Antibody Fv variants against an Actinomycetes DUF2188 domain-containing protein

The target is a DUF2188 domain-containing protein from Actinomycetes: MAKGDIETYNEDGQWKNRPEGNQRASTVHDTKAEAEATGRQMASERDVEHVIKKQDGTISEKNTYPRSRDPRQIKG

The starting Fv, numbered sequentially along each chain, is: VH: QVQLVQSGAEVKKPGSSVKVSCKASGYHFTNKAMSWVRQAPGQGLEWIGGIFPGFDLANYNAKFQGRVTITVDKSTTTAYMELSSLRSEDTAVYFCARNTLRGSGLTMDVWGQGTTVTVSS VL: DIQMTQSPSSLSASVGDRVTITCKASQSINDALAWYQQKPGKAPKFLIYAASSLASGVPDRFSGSGSGTDFTLTISSLQPEDFATYFCQQTLFYPPTFGQGTKLEIK

This is the structural model for those sequences.
């Protein structure tokens, strides 16, 4: 996971989003679904990868959003 | 250019409901969350809830849970907010706002013009 | 919910003055703070995100600072078009919450 990629993870029963390299979360959520949706948008806007971890800390999903890596992606 | 254009002013009686629309243009509608925020006369701003159109996932301020429904129509790039069981305290200007997450959290970078909802007996 | 408290509630200043508005969070929100400007009858306008980063098109006389619980918005040389109400917003926790606003009046 590269510096600046967005990690969606669970800590003490809360779902959080954090850029890799940061110690503190950027957003905090009650549900995994809200955290994942937020993290996806965050990664897309910053042109970085989105990594979703299970509650046990293992990787559940890894998604690439950089436009330079997918020139067919529709811009918004 | 990015625009959010809201439906017109509403005058409602207590106990009824209101549905406000927000037509988005100038960006990929499913890529960004949208919030609904209200402002009572002379008061501050209060977040009602929001939606991630790409996931069809809505979330709500607990204050409004059970009375508010936020939806989207992706084909018309329009978001809707319906507030039921209206009271006089619901008199406010209701705004839609596009969210951006380029910063360290959820912010509102583009706002609609606002829709005045007046609830009076 | 995180309470956001602004000071002062209102102030009057002259064109050319340096003004400072403060915002205090009821618990640490890191740097997750935004500022908005709202003129009467208009929607809020996005000014600052992440405590200190200027939104696109915002004049550089506006600046923000702070982290944790204490934040400031500064206008270094007040202009007539800066007459408005200013709101802070925490962006870390749901629900997002706003300060009560600071009304800036031009003398």
């Amino acid at each position: 996971m590269a510096k600046g990629d967005i990690e969606t993870y669970n800590e003490d029963g809360q779902w959080k989003n954090r850029p890799e390299g940061n110690q503190r979360a950027s957003t905090v959520h009650d549900t995994k679904a809200e955290a994942e949706a937020t993290g996806r948008q965050m990664a897309s806007e910053r042109d970085v990868e989105h990594v979703i971890k299970k509650q046990d800390g293992t990787i559940s999903e890894k998604n690439t959003y950089p436009r330079s890596r997918d020139p067919r992606q529709i811009k918004g | 250019q990015v625009q959010l254009v809201q439906s017109g002013a509403e005058v409602k009686k207590p106990g009824s409901s209101v549905k406000v629309s927000c037509k988005a243009s100038g960006y990929h509608f499913t890529n960004k969350a949208m919030s609904w925020v209200r402002q009572a006369p002379g008061q501050g701003l209060e977040w009602i809830g929001g939606i991630f159109p790409g996931f069809d996932l809505a979330n709500y301020n607990a204050k409004f849970q059970g009375r508010v429904t936020i939806t989207v129509d992706k084909s018309t790039t329009t978001a809707y907010m319906e507030l039921s069981s209206l009271r006089s305290e619901d008199t406010a200007v209701y705004f839609c706002a596009r969210n951006t997450l380029r910063g360290s959290g959820l912010t509102m970078d583009v706002w609609g013009q606002g829709t005045t909802v007046t609830v009076s007996s | 919910d995180i309470q956001m408290t602004q000071s002062p509630s209102s102030l009057s200043a002259s064109v050319g003055d340096r003004v400072t508005i403060t915002c205090k969070a009821s618990q640490s929100i890191n740097d997750a703070l935004a500022w908005y400007q709202q003129k009467p009858g208009k929607a809020p306008k996005f000014l600052i995100y992440a405590a200190s980063s200027l939104a696109s098109g915002v004049p550089d006389r506006f600046s923000g600072s702070g982290s944790g619980t204490d934040f400031t918005l500064t206008i270094s040389s007040l202009q007539p078009e800066d007459f408005a109400t200013y709101f802070c917003q925490q962006t870390l926790f749901y629900p997002p919450t706003f300060g009560q606003g600071t009304k800036l009046e031009i003398k």

All structures and binding effects described here are computed predictions, and none has been measured.

Light-chain Thr91→Ser is predicted to be neutral relative to the starting Fv, which serves as the initial reference. In CDR-L3, the threonine only grazes target Ser26 and Thr27, and the serine grazes Ser26 alone. The lost methyl group therefore seems to contribute little. Backbone hydrogen bonds appear from heavy-chain Arg102 to target Arg46 and from heavy-chain Gly105 to target Ser26, without evident benefit. The mutation is not kept.

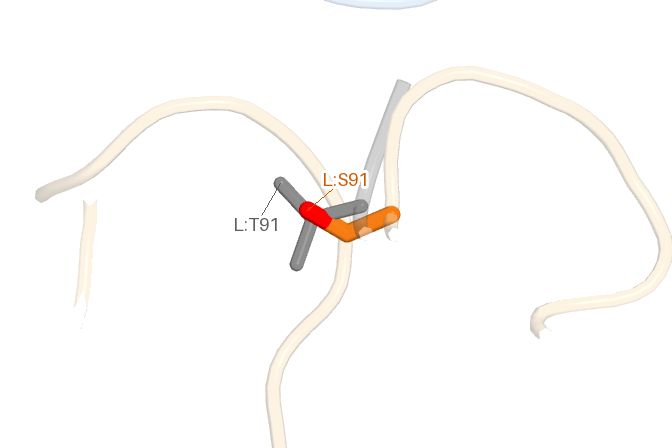
Light-chain Thr91→Ser, with the old side chain gray and the new one orange; target residues, blue in close-ups, are too distant to be drawn here. Here and below, any dashes link polar atoms that lie close in one sampled model; a bond that most other predictions lack is treated as absent in the text.

Light-chain Phe93→Asp lowers predicted affinity sharply. This CDR-L3 phenylalanine rests against Val28 on a target strand. The mutant cannot be placed reliably on the target, so its contacts are unknown. A plausible inference is that a short, charged side chain, which is costly to strip of water, makes a poor neighbor for the nonpolar valine. The reference is unchanged.

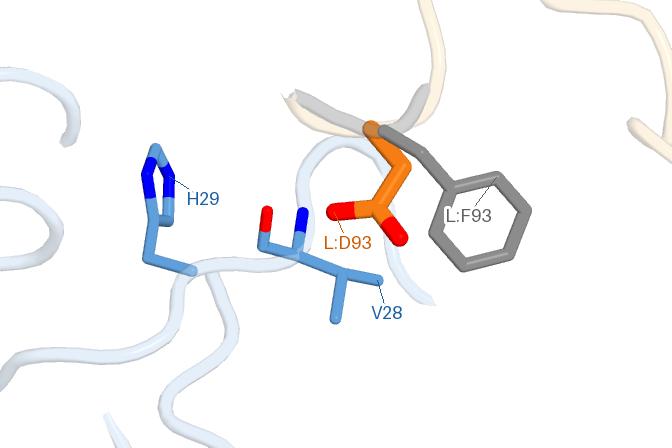
Light-chain Phe93→Asp, overlaid on the reference pose, with target Val28 and His29.

Heavy-chain Ser104→Gly is favored by the calculation. The CDR-H3 serine makes only marginal contact with target Ser26 and Arg46, and the glycine lies loosely against these as well as Thr27 and Met42. Target Arg46 also exchanges its hydrogen bond with the backbone of heavy-chain Leu101 for one with that of heavy-chain Arg102. Glycine has no side chain and allows backbone angles that other residues resist, which may let the loop settle more comfortably. This mutant becomes the reference.

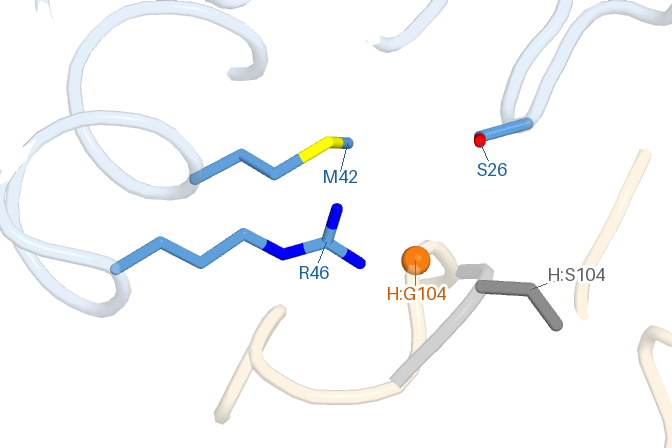
Heavy-chain Ser104→Gly, with target Ser26, Met42 and Arg46.

The double mutant heavy-chain Phe55→Glu/light-chain Tyr94→Leu is much less likely to bind, by the model. In the reference, the CDR-H2 phenylalanine lies against Ala37 and Arg40 of the target helix, while the CDR-L3 tyrosine meets target His29. No dependable arrangement of the mutant complex emerges. Removing aromatic surface from both sites probably undermines the packing, although the effects of the two mutations cannot be separated. Neither is carried forward.

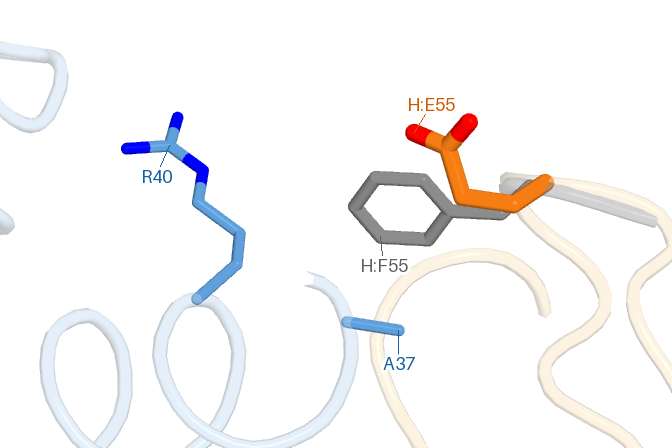
Heavy-chain Phe55→Glu, overlaid on the reference pose, with target Ala37 and Arg40.

With heavy-chain Phe52→Gly, predicted affinity decreases steeply. The ring of this CDR-H2 residue covers target Ala37 and Thr38, and without it the position of the Fv is uncertain. These small helical residues offer methyl groups that a broad hydrophobic side chain can bury. Glycine presumably leaves that surface uncovered and may also loosen the loop. The phenylalanine stays.

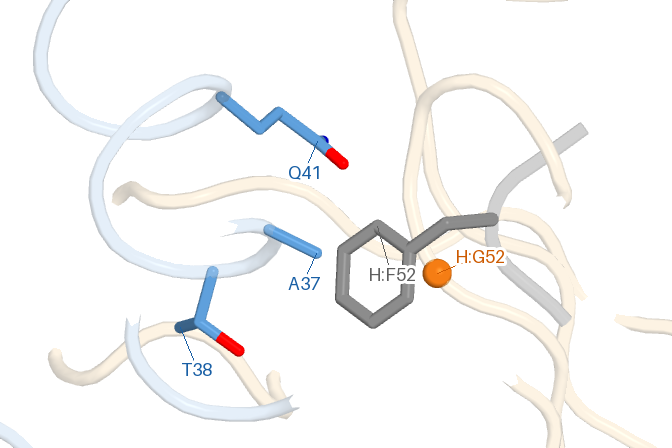
Heavy-chain Phe52→Gly, overlaid on the reference pose, with target Ala37, Thr38 and Gln41.

Heavy-chain Phe55→Asp is predicted to be strongly deleterious. It removes the ring that meets target Ala37 and Arg40, and the modelled complex is too uncertain to show what replaces those contacts. An acid might be expected to pair with the arginine, yet both mutants with an acid here fare badly, this one without any accompanying mutation. The site appears to reward packing against the alanine and the arginine side chain more than charge pairing. The reference stands.

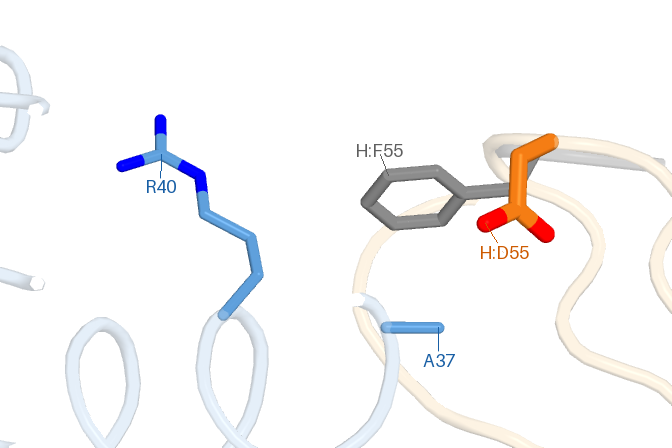
Heavy-chain Phe55→Asp, overlaid on the reference pose, with target Ala37 and Arg40.

For heavy-chain Gly104→Asn, predicted affinity is lower. Where the glycine only brushes the target, the asparagine presses against Ser26 and hydrogen-bonds to both Ser26 and Arg46. The backbone of heavy-chain Leu101 also regains its bond to target Arg46. These added contacts do not explain the result. Since glycine outperforms both serine and asparagine, a side chain here may cost more in loop strain or lost hydration than its contacts return. Glycine is retained.

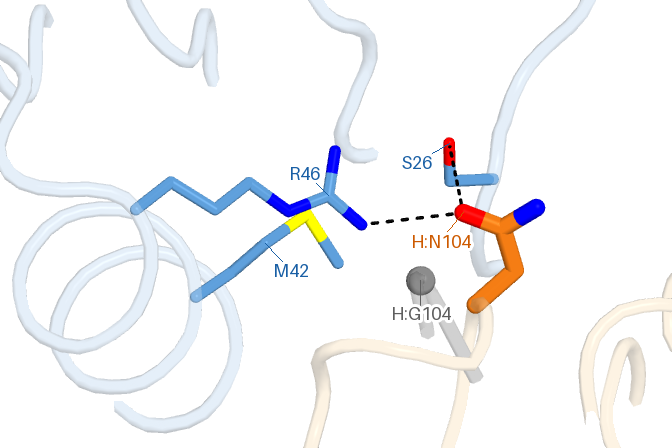
Heavy-chain Gly104→Asn, with target Ser26, Met42 and Arg46.

Heavy-chain Arg102→Pro is disfavored by the calculation. The backbone of this CDR-H3 arginine hydrogen-bonds to target Glu45 and Arg46, whereas the proline keeps only a faint contact with Arg46. The Fv also shifts on the target. Heavy-chain Lys32 loses its salt bridge to target Glu45 and its packing against Gln41, and heavy-chain Ala33 loses its backbone bond to Gln41, which instead engages heavy-chain Asn31, Phe52 and Phe55. Proline lacks an amide hydrogen and restricts the backbone, either of which could disrupt this network. The mutation is dropped.

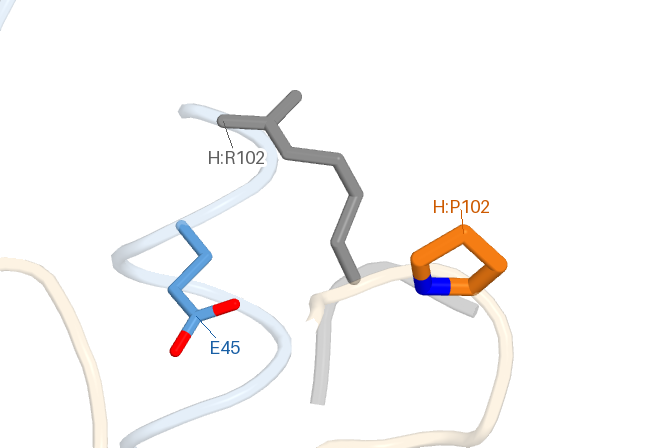
Heavy-chain Arg102→Pro, with target Glu45.

Heavy-chain Asn31→Tyr/Ala33→Tyr decreases predicted affinity. Both CDR-H1 positions behave much as before, with residue 31 skimming target Gln41 and residue 33 holding it through a backbone hydrogen bond. Heavy-chain Asn59 even gains a hydrogen bond to target Glu34, and heavy-chain Arg102 gains one to the backbone of target Glu45. The contacts thus leave the decrease unexplained. The added bulk may be hard to accommodate, but neither tyrosine can be singled out, and neither is kept.

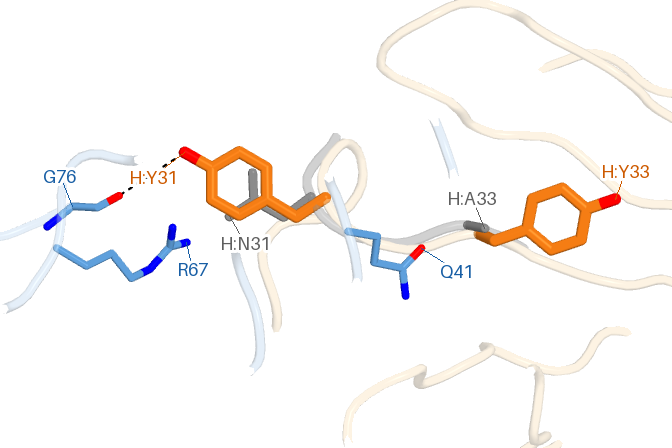
Heavy-chain Asn31→Tyr/Ala33→Tyr, with target Gln41, Arg67 and Gly76.

Heavy-chain Lys32→Arg/light-chain Asn30→Trp gives a far lower predicted affinity. In the reference, the CDR-H1 lysine lies along target Gln41 and forms a salt bridge with Glu45. The CDR-L1 asparagine sits against target Arg24 and hydrogen-bonds to it and to the backbone of Ala25. The mutant yields no trustworthy complex for comparison. Arginine preserves the charge but changes its geometry, while tryptophan replaces a small amide with a large ring system, so either or both could be responsible. The reference remains as it was.

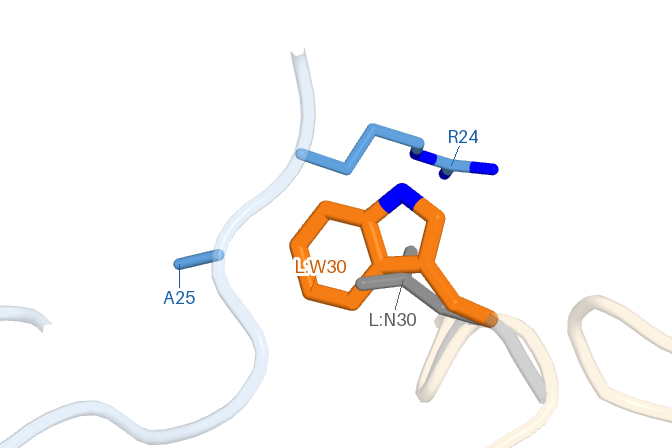
Light-chain Asn30→Trp, overlaid on the reference pose, with target Arg24 and Ala25.

Light-chain Phe93→Gln is predicted to be beneficial. Glutamine rests against target Val28 as the phenylalanine does, so that contact needs no ring. Elsewhere, heavy-chain Asn59 gains a hydrogen bond to target Glu34, heavy-chain Arg102 leans on target Glu45 and bonds to its backbone, and light-chain Leu92 loses its packing against target Ser26. The same new hydrogen bonds occur in the disfavored double tyrosine mutant, so they are an incomplete explanation. Being uncharged and longer than aspartate, glutamine may reach the valine with its methylene groups while leaving its amide hydrated. This mutant is the new reference.

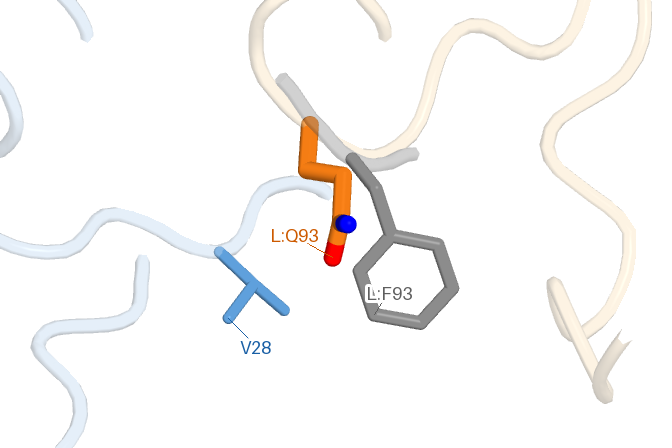
Light-chain Phe93→Gln, with target Val28.

Heavy-chain Ala33→Gly is strongly disfavored by the calculation. The alanine's backbone hydrogen bond to target Gln41 disappears, leaving the glycine in only glancing contact with Gln41 and Glu45. Target Gln41 also loses its packing with heavy-chain Lys32 and its backbone bond with heavy-chain Asn99. As in the proline mutant, it pairs instead with heavy-chain Asn31, Phe52 and Phe55. The alanine methyl group probably helps hold CDR-H1 in the shape that receives this glutamine, which would explain how a side-chain change breaks a backbone contact. Alanine is retained.

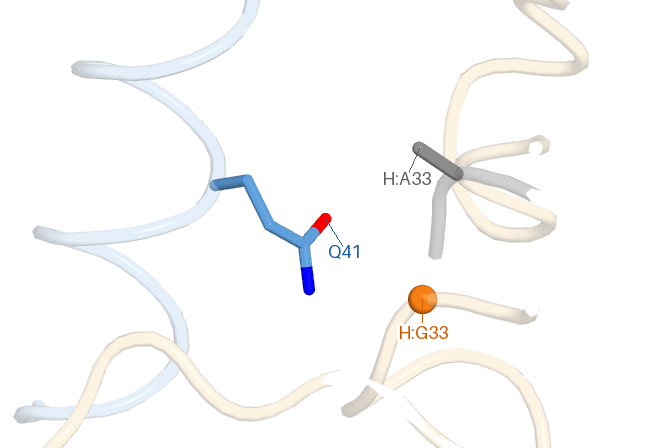
Heavy-chain Ala33→Gly, with target Gln41.

With heavy-chain Leu101→Phe/Arg102→Tyr, predicted affinity increases. The phenylalanine preserves the leucine's packing against target Thr38, Gln41 and Met42 and its backbone bond to Glu45. The tyrosine keeps the backbone bonds to target Glu45 and Arg46, gives up the arginine's additional bond to the Glu45 backbone, and extends its packing from Glu45 to Arg46. The rings may cover the helix more fully, and removing a positive charge near Arg46 may also help, but neither mutation is tested alone. Both pass into the reference.

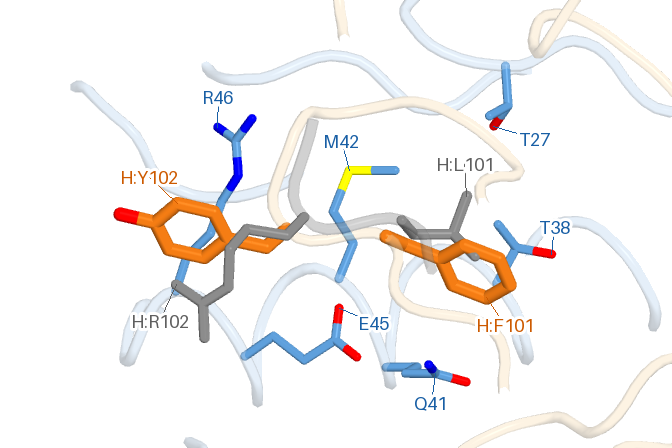
Heavy-chain Leu101→Phe/Arg102→Tyr, with target Thr27, Thr38, Gln41, Met42, Glu45 and Arg46.

Heavy-chain Tyr102→Phe leaves predicted affinity essentially unchanged. Both residues lie against target Glu45 and Arg46 and make the same backbone hydrogen bonds to them. This suggests that the ring and main chain supply the interaction and that the hydroxyl is dispensable. The reference keeps its tyrosine.

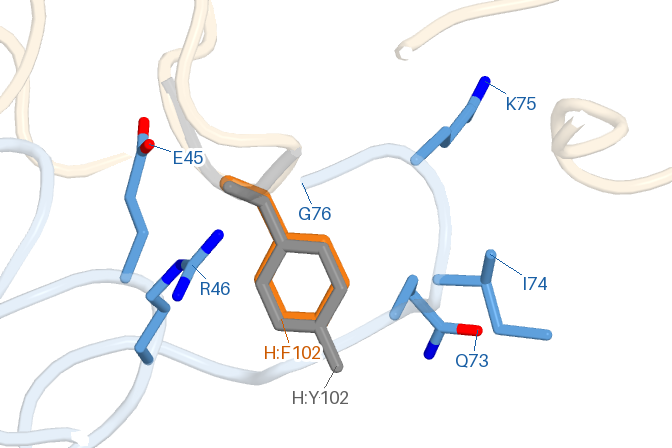
Heavy-chain Tyr102→Phe, with target Glu45, Arg46 and Gln73 through Gly76.

The heavy-chain Thr100→Arg mutant is less likely to bind, by the model. The CDR-H3 threonine hydrogen-bonds to target Glu45, whereas the arginine makes only slight contact with Gln41 and Glu45 and forms no salt bridge. A short, well-placed hydroxyl apparently serves this glutamate better than a long side chain of opposite charge, perhaps because heavy-chain Lys32 already pairs with it. The mutation is not adopted.

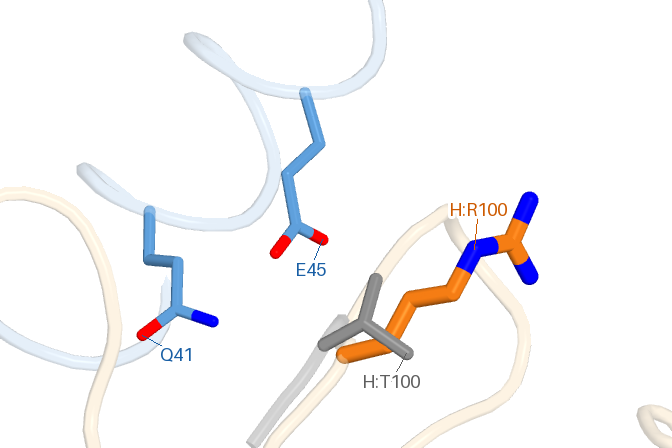
Heavy-chain Thr100→Arg, with target Gln41 and Glu45.

The best design overall combines heavy-chain Leu101→Phe/Arg102→Tyr/Ser104→Gly with light-chain Phe93→Gln. Its predicted affinity is far higher than that of the starting Fv, and its interface is modelled with confidence. Its sequence is: VH: QVQLVQSGAEVKKPGSSVKVSCKASGYHFTNKAMSWVRQAPGQGLEWIGGIFPGFDLANYNAKFQGRVTITVDKSTTTAYMELSSLRSEDTAVYFCARNTFYGGGLTMDVWGQGTTVTVSS VL: DIQMTQSPSSLSASVGDRVTITCKASQSINDALAWYQQKPGKAPKFLIYAASSLASGVPDRFSGSGSGTDFTLTISSLQPEDFATYFCQQTLQYPPTFGQGTKLEIK

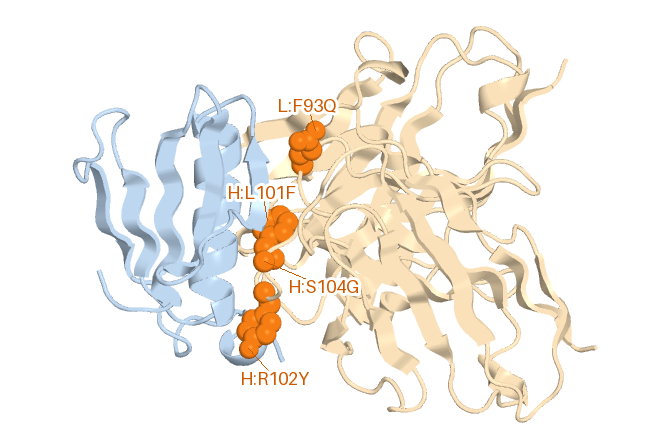
The whole final complex, with the target pale blue, the Fv pale orange and the side chains that differ from the start shown as orange spheres.

The predictions favor a binder that covers the target helix with aromatic side chains. Heavy-chain Phe52 and Phe55 lie over target Ala37, Thr38 and Arg40, and heavy-chain Phe101 meets target Thr38, Gln41 and Met42. Tyrosine or phenylalanine at heavy-chain 102 covers target Glu45 and Arg46. A polar network accompanies this packing: the backbones of heavy-chain Ala33 and Asn99 hold target Gln41, while heavy-chain Lys32 and Thr100 offer a charge and a short hydroxyl to target Glu45. Glycine is preferred at heavy-chain 104. Along the target strand, light-chain Leu92 pairs backbone to backbone with Val28, an uncharged glutamine is favored at light-chain 93, and light-chain Tyr94 meets target His29 and Glu34. Light-chain Asn30 rests against Arg24 in the adjoining target loop.

The predictions disfavor aspartate at heavy-chain 55 or light-chain 93. In the heavy chain they also disfavor glycine at 33 or 52, arginine at 100, proline at 102, and serine or asparagine at 104. Tyrosines at heavy-chain 31 and 33, arginine at heavy-chain 32, glutamate at heavy-chain 55, tryptophan at light-chain 30 and leucine at light-chain 94 warrant caution too, although each is seen only within a double mutant.